A protein surface that sets small nonpolar side chains among charged ones poses two chemical problems at once. A binder must fit closely enough to exclude water from the nonpolar patches, and it must compensate any charged group that loses water along the way. The target here, a NinB family protein or possibly one domain of it, presents such a surface: a helix bearing alanines and glutamates, followed by a loop of mixed charged and hydrophobic residues.

Target sequence: MVEIVMRHRTDTSRLNGFLDGTDFTKPKKIIIKDLDRSGEQNKKLHASLTDIANQVEHAGRKWDVLIWKRLLTAAWLREAGDQPQMIPAVDGHGFDVIYERTSKLTVKQCASLLEWIAAFGAEHDVRWTQKDLWEGRY

Starting design, a 76-residue minibinder: SEREHMRQRLELFRLAYRFLMEVREAEANGEDTVDFDLEELAEARRLHRKLRGRIRPRVLEDVEYVFRRVREYQQR

All structures and effects on binding are computed rather than measured, and they may be mistaken.

The starting binder meets the target with its first and third helices. Binder Leu10 and Phe13 cover the target helix around Ala119, while binder Arg9, Arg14 and Arg18 pair with its glutamates. Both binder helices reach Trp134 in the target loop. Each candidate is made from the best design so far, initially the starting design, and compared with it.

The first candidate carries Arg9Tyr and Arg58Tyr, and it ranks far lower. Binder Arg9, in the first helix, forms a salt bridge with target Glu123. Arg58, in the third, pairs with target Asp125 and hydrogen-bonds to the backbone of Asp125 and Val126. Neutral tyrosine cannot form either salt bridge, a plausible cause of the loss, although the model cannot place this candidate reliably enough to show new contacts.

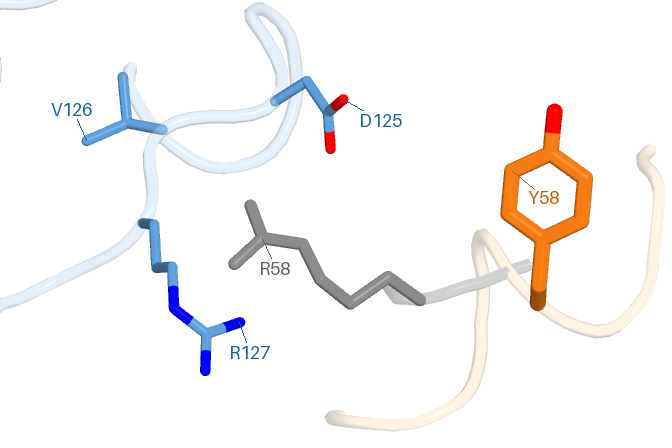
Arg58Tyr overlaid on the earlier pose near target Asp125, Val126 and Arg127, with the old side chain gray, the new one orange and target residues blue. Only one of the repeated predictions is pictured each time, with dashes for its possible hydrogen bonds; the text counts only contacts that most of the models share.

Arg24His with Val66Leu brings a large predicted loss. Arg24, in the binder's first helix, hydrogen-bonds to the target backbone at Leu133 and Glu135, and Val66, in the third, rests against target Trp134. No dependable complex emerges. Histidine may be too short to reach the backbone, or the larger leucine may crowd the tryptophan.

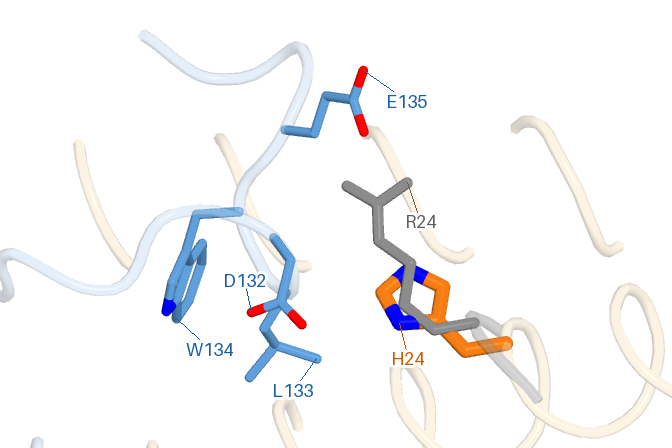
Arg24His overlaid on the earlier pose, beside target residues Asp132 to Glu135.

With Leu10Lys and Arg14Asn, both in the first helix, the modelled interaction gets much weaker. Binder Leu10 lies against target Ala119 and Glu123, while binder Arg14 pairs with target Glu115. The new binding geometry is uncertain, but lysine would put a charge over an alanine methyl group, and asparagine has neither the charge nor the reach of arginine.

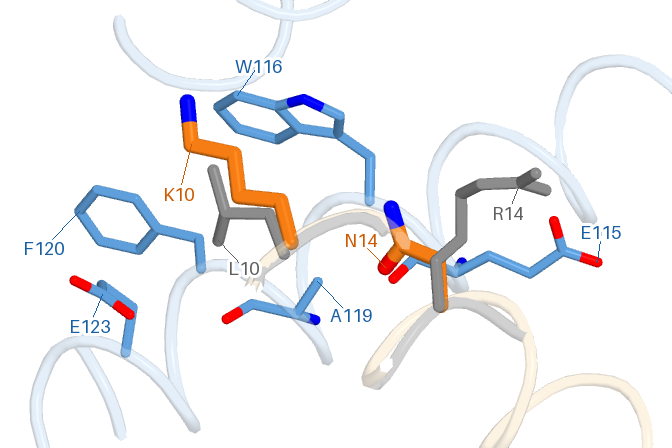
Leu10Lys and Arg14Asn overlaid on the earlier pose, facing target Glu115, Ala119 and Glu123.

The candidate combining Arg18Met and Glu61Leu ranks far lower. Arg18, in the binder's first helix, forms a salt bridge with target Glu115, as Glu61 in the third does with target Arg137. The model settles on no clear arrangement. Both replacements offer nonpolar side chains to charged partners, which may leave those charges poorly compensated.

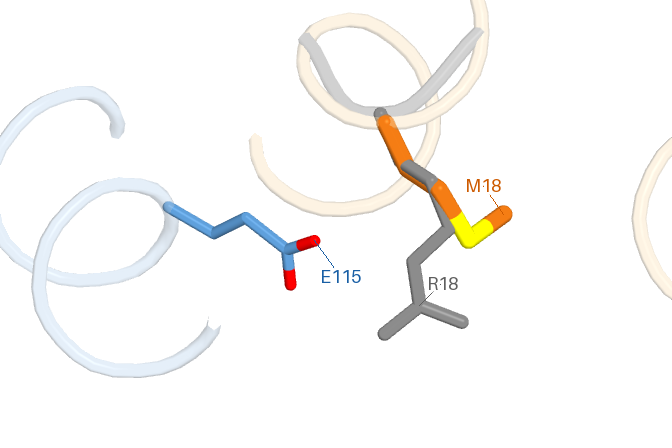
Arg18Met overlaid on the earlier pose, opposite target Glu115.

Phe13Leu and Arg18Gln make the binder much less likely to bind, by the model. Binder Phe13 occupies a central place in the first helix, touching target Ala118, Ala119, Ala122 and Trp134. Alanines leave a shallow surface that a broad ring can cover, and leucine probably covers less of it. Glutamine also gives up the charge facing target Glu115. With no trustworthy structure, neither explanation can be checked.

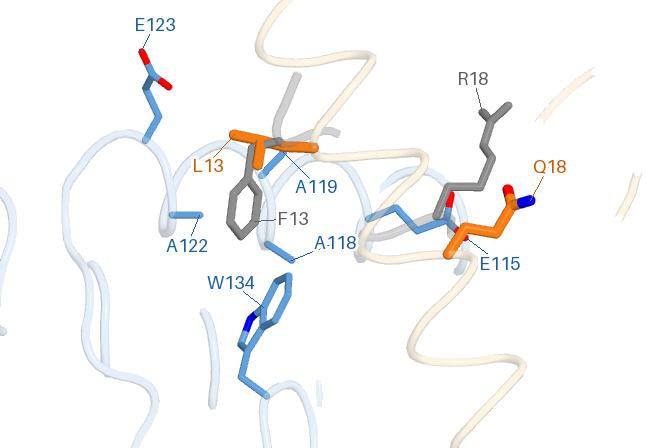
Phe13Leu and Arg18Gln with target Glu115, Ala118, Ala119, Ala122 and Trp134.

A large predicted loss follows Arg9Glu and Leu20Glu. The first reverses the charge facing target Glu123. The second puts a carboxylate where Leu20, in the binder's first helix, nestles against target Leu133 and Trp134. The candidate's placement is unresolved, but both charge repulsion and the cost of stripping water from a glutamate could contribute.

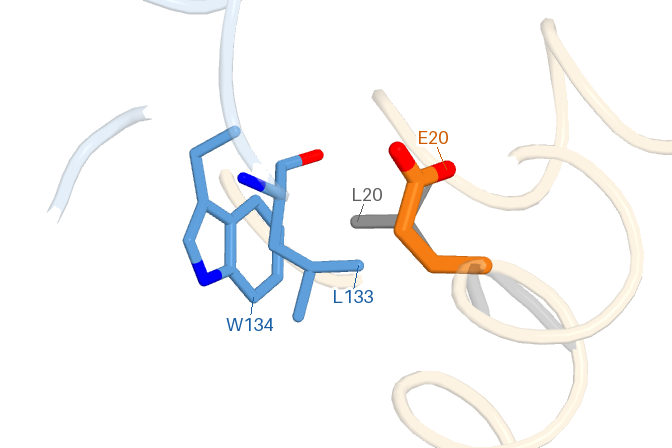
Leu20Glu overlaid on the earlier pose, next to target Leu133 and Trp134.

Phe13Val with Arg58Leu ranks far below the starting design. Valine is much smaller than the ring covering the target's alanines, and its branching suits a helix less well. A leucine side chain cannot pair with target Asp125 or donate hydrogen bonds to the nearby backbone. Both binder helices may therefore lose their hold, and the model finds no convincing fit.

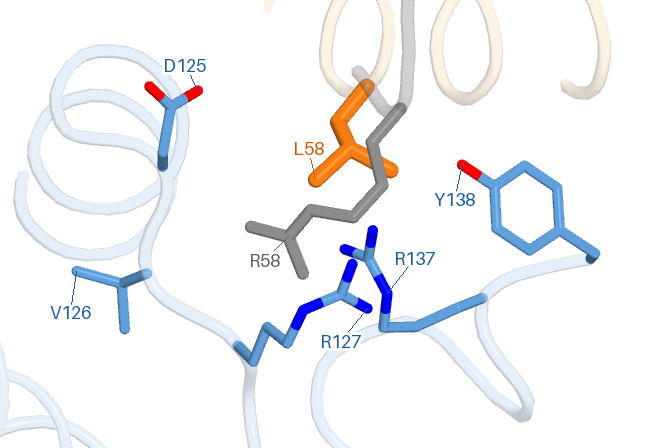
Arg58Leu with target Asp125, Val126 and Arg127.

Arg18Gly and Glu61Asp greatly weaken the modelled interaction. Glycine removes the side chain that pairs with target Glu115 and tends to destabilize a helix. Aspartate keeps the charge facing target Arg137 but is shorter by one methylene group, which can be enough to break a salt bridge. These remain possibilities, since the bound arrangement is poorly defined.

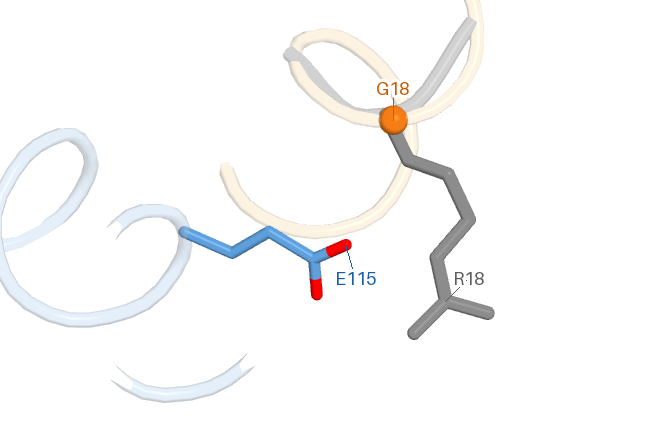
Arg18Gly overlaid on the earlier pose, across from target Glu115.

The candidate bearing Arg9Val and Arg58Lys is, by the model, far less likely to bind. Valine forfeits the salt bridge to target Glu123. Lysine stays positive opposite target Asp125, but its amino group may not reproduce the spread of hydrogen bonds from arginine's flat guanidinium. No reliable complex results, and the accompanying valine prevents a separate judgment of lysine.

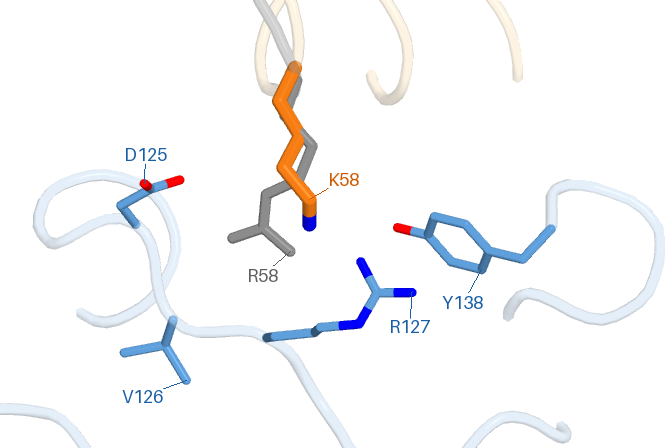
Arg58Lys overlaid on the earlier pose, near target Asp125, Val126, Arg127 and Tyr138.

Glu40Asp together with Asp62Asn gives a large predicted loss. Glu40, in the binder's second helix, has no lasting contact with the target. Asp62, in the third, touches target Trp134, pairs with Arg137 and hydrogen-bonds to Tyr138. The model cannot position the candidate with confidence. Removing the charge at position 62 could matter, as could aspartate's weaker preference for a helix at position 40.

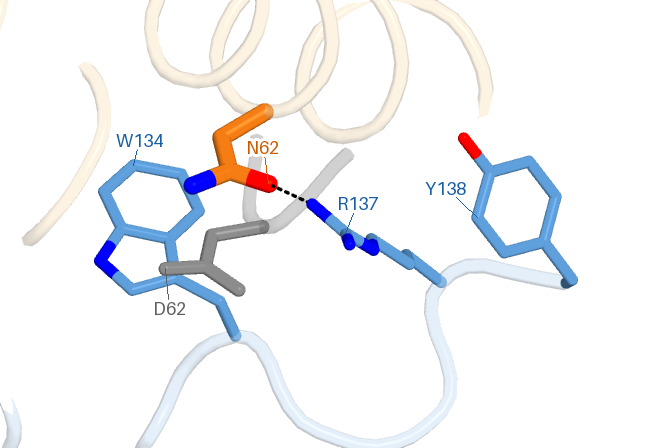
Asp62Asn with target Trp134, Arg137 and Tyr138.

Tyr17Leu and Leu20Trp yield a candidate that ranks much lower. Tyr17, in the binder's first helix, spans target Glu115, Ala118 and Leu133, bridging the helix and the loop. Leucine may fall short of that span, while tryptophan at position 20 may be too bulky beside target Leu133 and Trp134. How this candidate would sit is unclear.

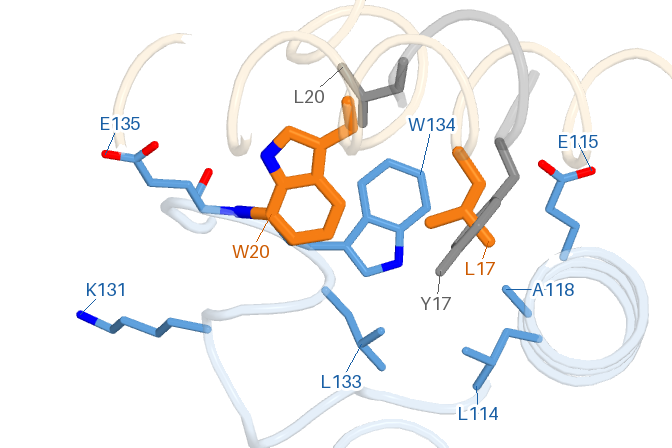
Tyr17Leu and Leu20Trp with target Glu115, Ala118, Leu133 and Trp134.

Glu27Asp together with Asp62Asn gives a large predicted gain, and both replacements pass into the best design so far. Position 27, in the binder's first helix, makes no persistent contact before or after. Binder Asn62 stays against target Trp134 but loses the salt bridge to Arg137 and the hydrogen bond to Tyr138. Elsewhere, binder Arg24 gains a hydrogen bond to the backbone of target Asp132, and binder Arg58 a salt bridge to target Glu135. Binder Phe13 trades target Ala118 and Trp134 for Glu123, and binder Leu20 leaves target Leu133.

These scattered changes suggest that the target loop settles differently against the binder, perhaps because a neutral amide is easier to bury beside tryptophan than a carboxylate. Yet Asp62Asn ranks far lower when paired with Glu40Asp, so the gain cannot be credited to asparagine alone.

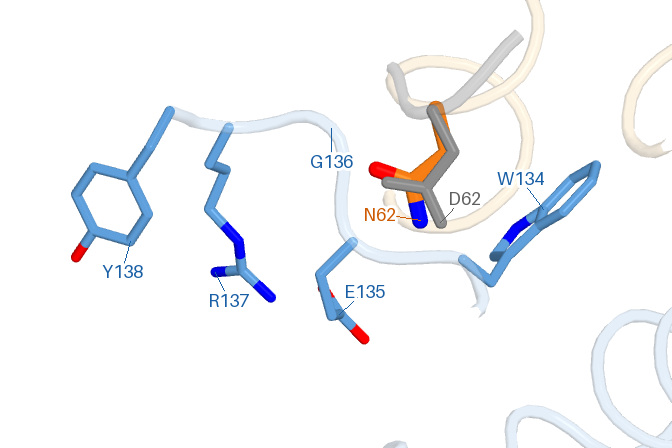
Asp62Asn beside target residues Trp134 to Tyr138.

On this new background, Phe13Ile with Arg56Tyr makes the modelled interaction far weaker. Binder Phe13 now covers target Ala119, Ala122 and Glu123, and Arg56, in the loop before the binder's third helix, leans on target Asp125. No credible placement is found. Branched isoleucine may fit the shallow patch poorly, and tyrosine removes a positive charge near an aspartate.

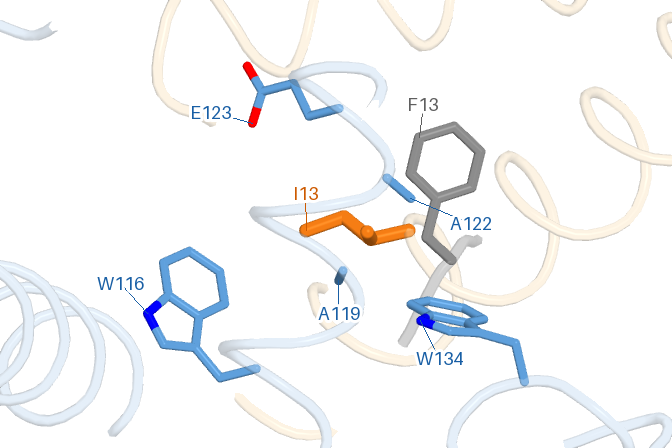
Phe13Ile with target Ala119, Ala122, Glu123 and Trp134.

The candidate with Glu22Gln and Val66Thr ranks higher and becomes the best design so far. Neither binder position holds a steady contact before or after, Val66 having already lost its hold on target Trp134, so the contacts do not explain the gain. Glutamine removes a negative charge from the first helix, which may ease the approach to an acidic site, and threonine may suit a position more open to water.

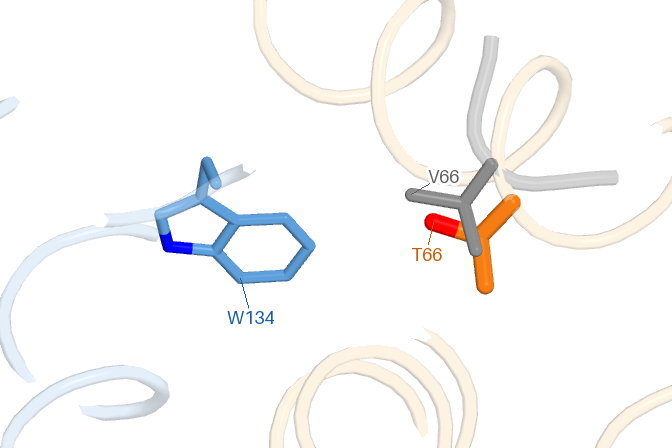
Val66Thr shown with target Trp134.

Adding Phe13Trp and Glu25Val makes binding much less likely, by the model. Glu25, in the binder's first helix, only grazes target Arg37, whereas binder Phe13 sits squarely on the alanine patch. The candidate has no well-defined bound position. The larger indole may hold the helices apart, or valine may destabilize the binder's own helix.

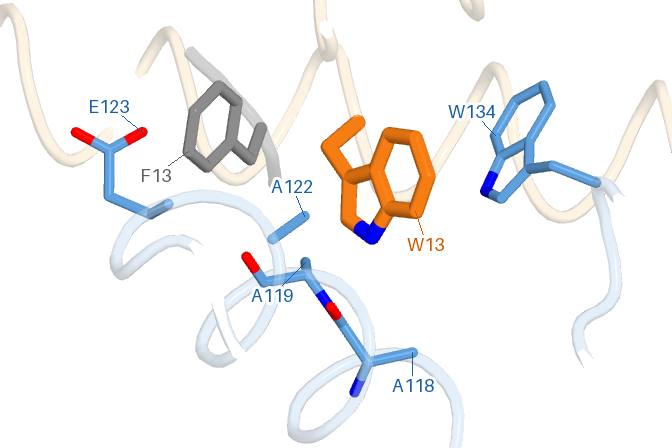
Phe13Trp with target Ala118, Ala119, Ala122, Glu123 and Trp134.

Leu10Met and Leu20Lys leave the ranking about the same and are not carried forward. Binder Met10 keeps leucine's contacts with target Trp116, Ala119 and Glu123 and also reaches Phe120. Binder Lys20 exchanges packing against target Trp134 for a hydrogen bond to its backbone. Both flexible side chains may be tolerated, or a gain at one position may cancel a loss at the other.

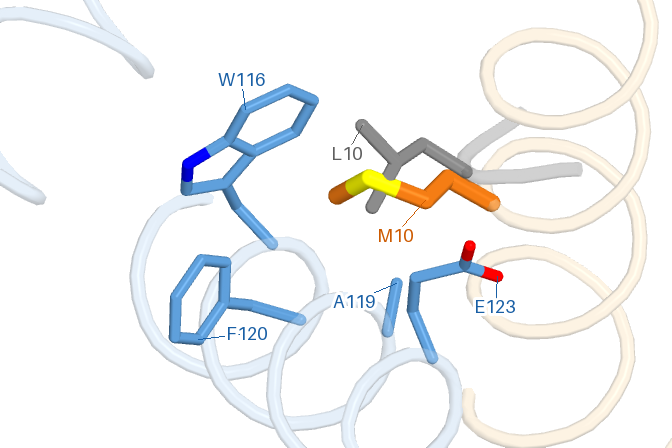
Leu10Met among target Trp116, Ala119, Phe120 and Glu123.

Pairing Phe13Trp with Tyr65Glu produces a large predicted loss. Binder Trp13 retains the contacts with target Ala119, Ala122 and Glu123 and adds a hydrogen bond to Glu123. In the binder's third helix, Tyr65 lies against target Arg137, but Glu65 makes no stable contact despite its complementary charge. An aromatic face may serve that arginine better than a carboxylate does. Tryptophan could also be responsible, since both candidates containing it rank far lower.

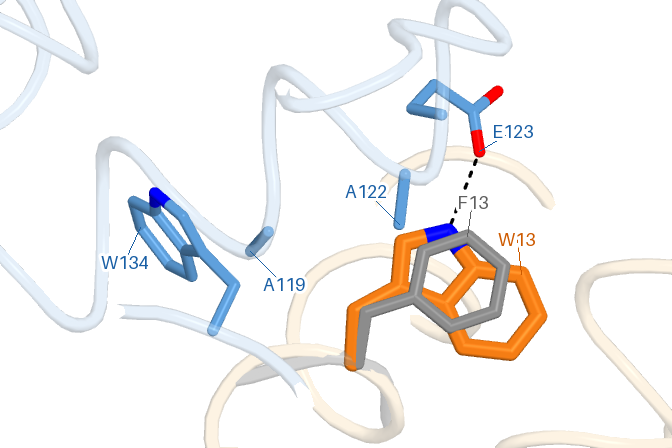
Phe13Trp facing target Ala119, Ala122, Glu123 and Trp134.

With Leu10Phe and Asn62Lys, the modelled interaction gets weaker. Binder Phe10, like methionine, adds target Phe120 to leucine's contacts. Binder Lys62 still touches target Trp134 but loses the contact with Tyr138 that Asn62 makes in the best design so far. Lysine may fit the loop less well than a compact amide, or the rigid ring at position 10 may cost more than its added contact returns.

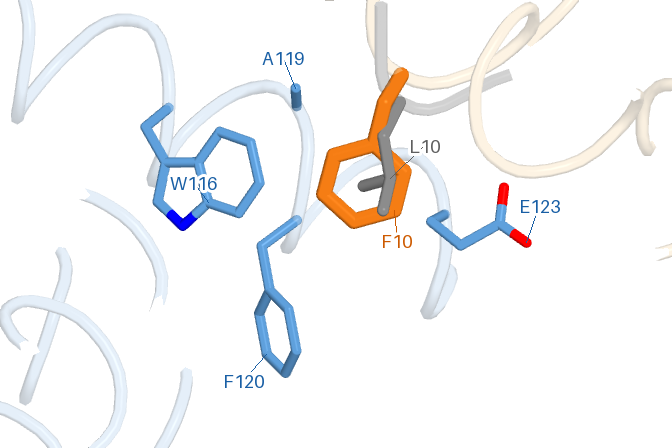
Leu10Phe among target Trp116, Ala119, Phe120 and Glu123.

The candidate carrying Arg18Asn and Arg24Tyr ranks far lower. Binder Arg18 pairs with target Glu115. Binder Arg24, although close to the like charge of target Lys44, lies along target Asp132 and Glu135 and hydrogen-bonds to the Asp132 backbone. The model offers no secure geometry, but losing long, positive side chains beside these acidic residues is a likely cause.

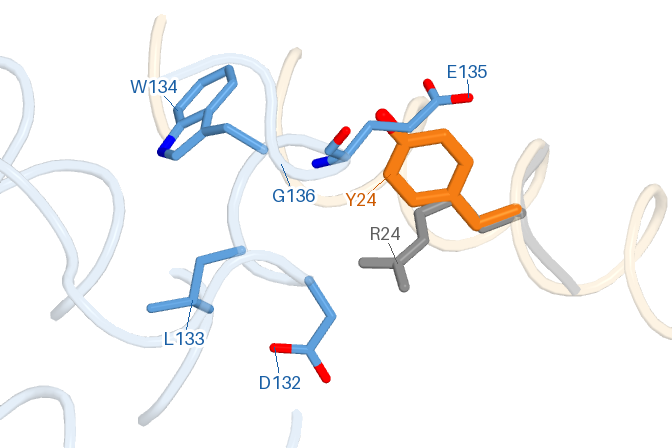
Arg24Tyr overlaid on the earlier pose, beside target residues Asp132 to Gly136.

The best design overall carries Glu22Gln, Glu27Asp, Asp62Asn and Val66Thr. It ranks far higher than the starting design, and its interface is predicted with confidence.

Final sequence: SEREHMRQRLELFRLAYRFLMQVREADANGEDTVDFDLEELAEARRLHRKLRGRIRPRVLENVEYTFRRVREYQQR

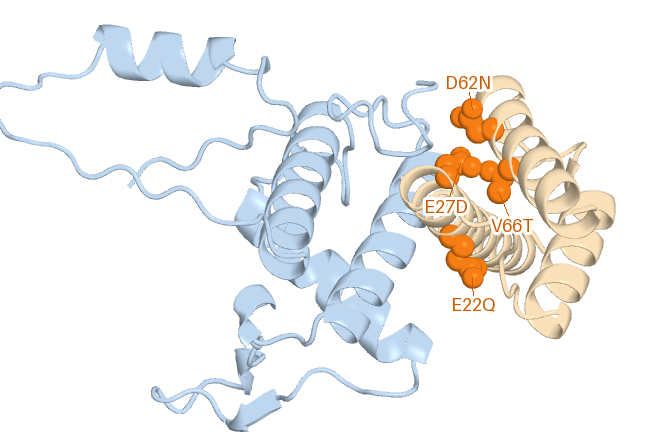
The whole final complex, with the target pale blue, the binder pale orange and the side chains that differ from the start as orange spheres.

The predictions favor a binder with a nonpolar centre and a positive rim. At the centre, phenylalanine at binder position 13 covers target Ala119 and Ala122, flanked by tyrosine at 17 and leucine, or perhaps methionine, at 10. At the rim, binder Arg9 meets target Glu123, binder Arg14 and Arg18 meet Glu115, binder Arg56 and Arg58 meet Asp125, and binder Arg24 reaches the Asp132 backbone. Along the target loop, binder Leu20 and a compact, neutral Asn62 rest on Trp134, and binder Tyr65 on Arg137. Asn62 is favored in the company of binder Asp27, and Gln22 with Thr66 adds a further predicted gain without steady contact.

The predictions disfavor candidates that shrink or enlarge binder Phe13, remove the rim arginines, or put glutamate at positions 20 or 65, and an added contact does not by itself promise a higher rank. Because every replacement is tested alongside another, the overall pattern is better supported than the preference at any single position.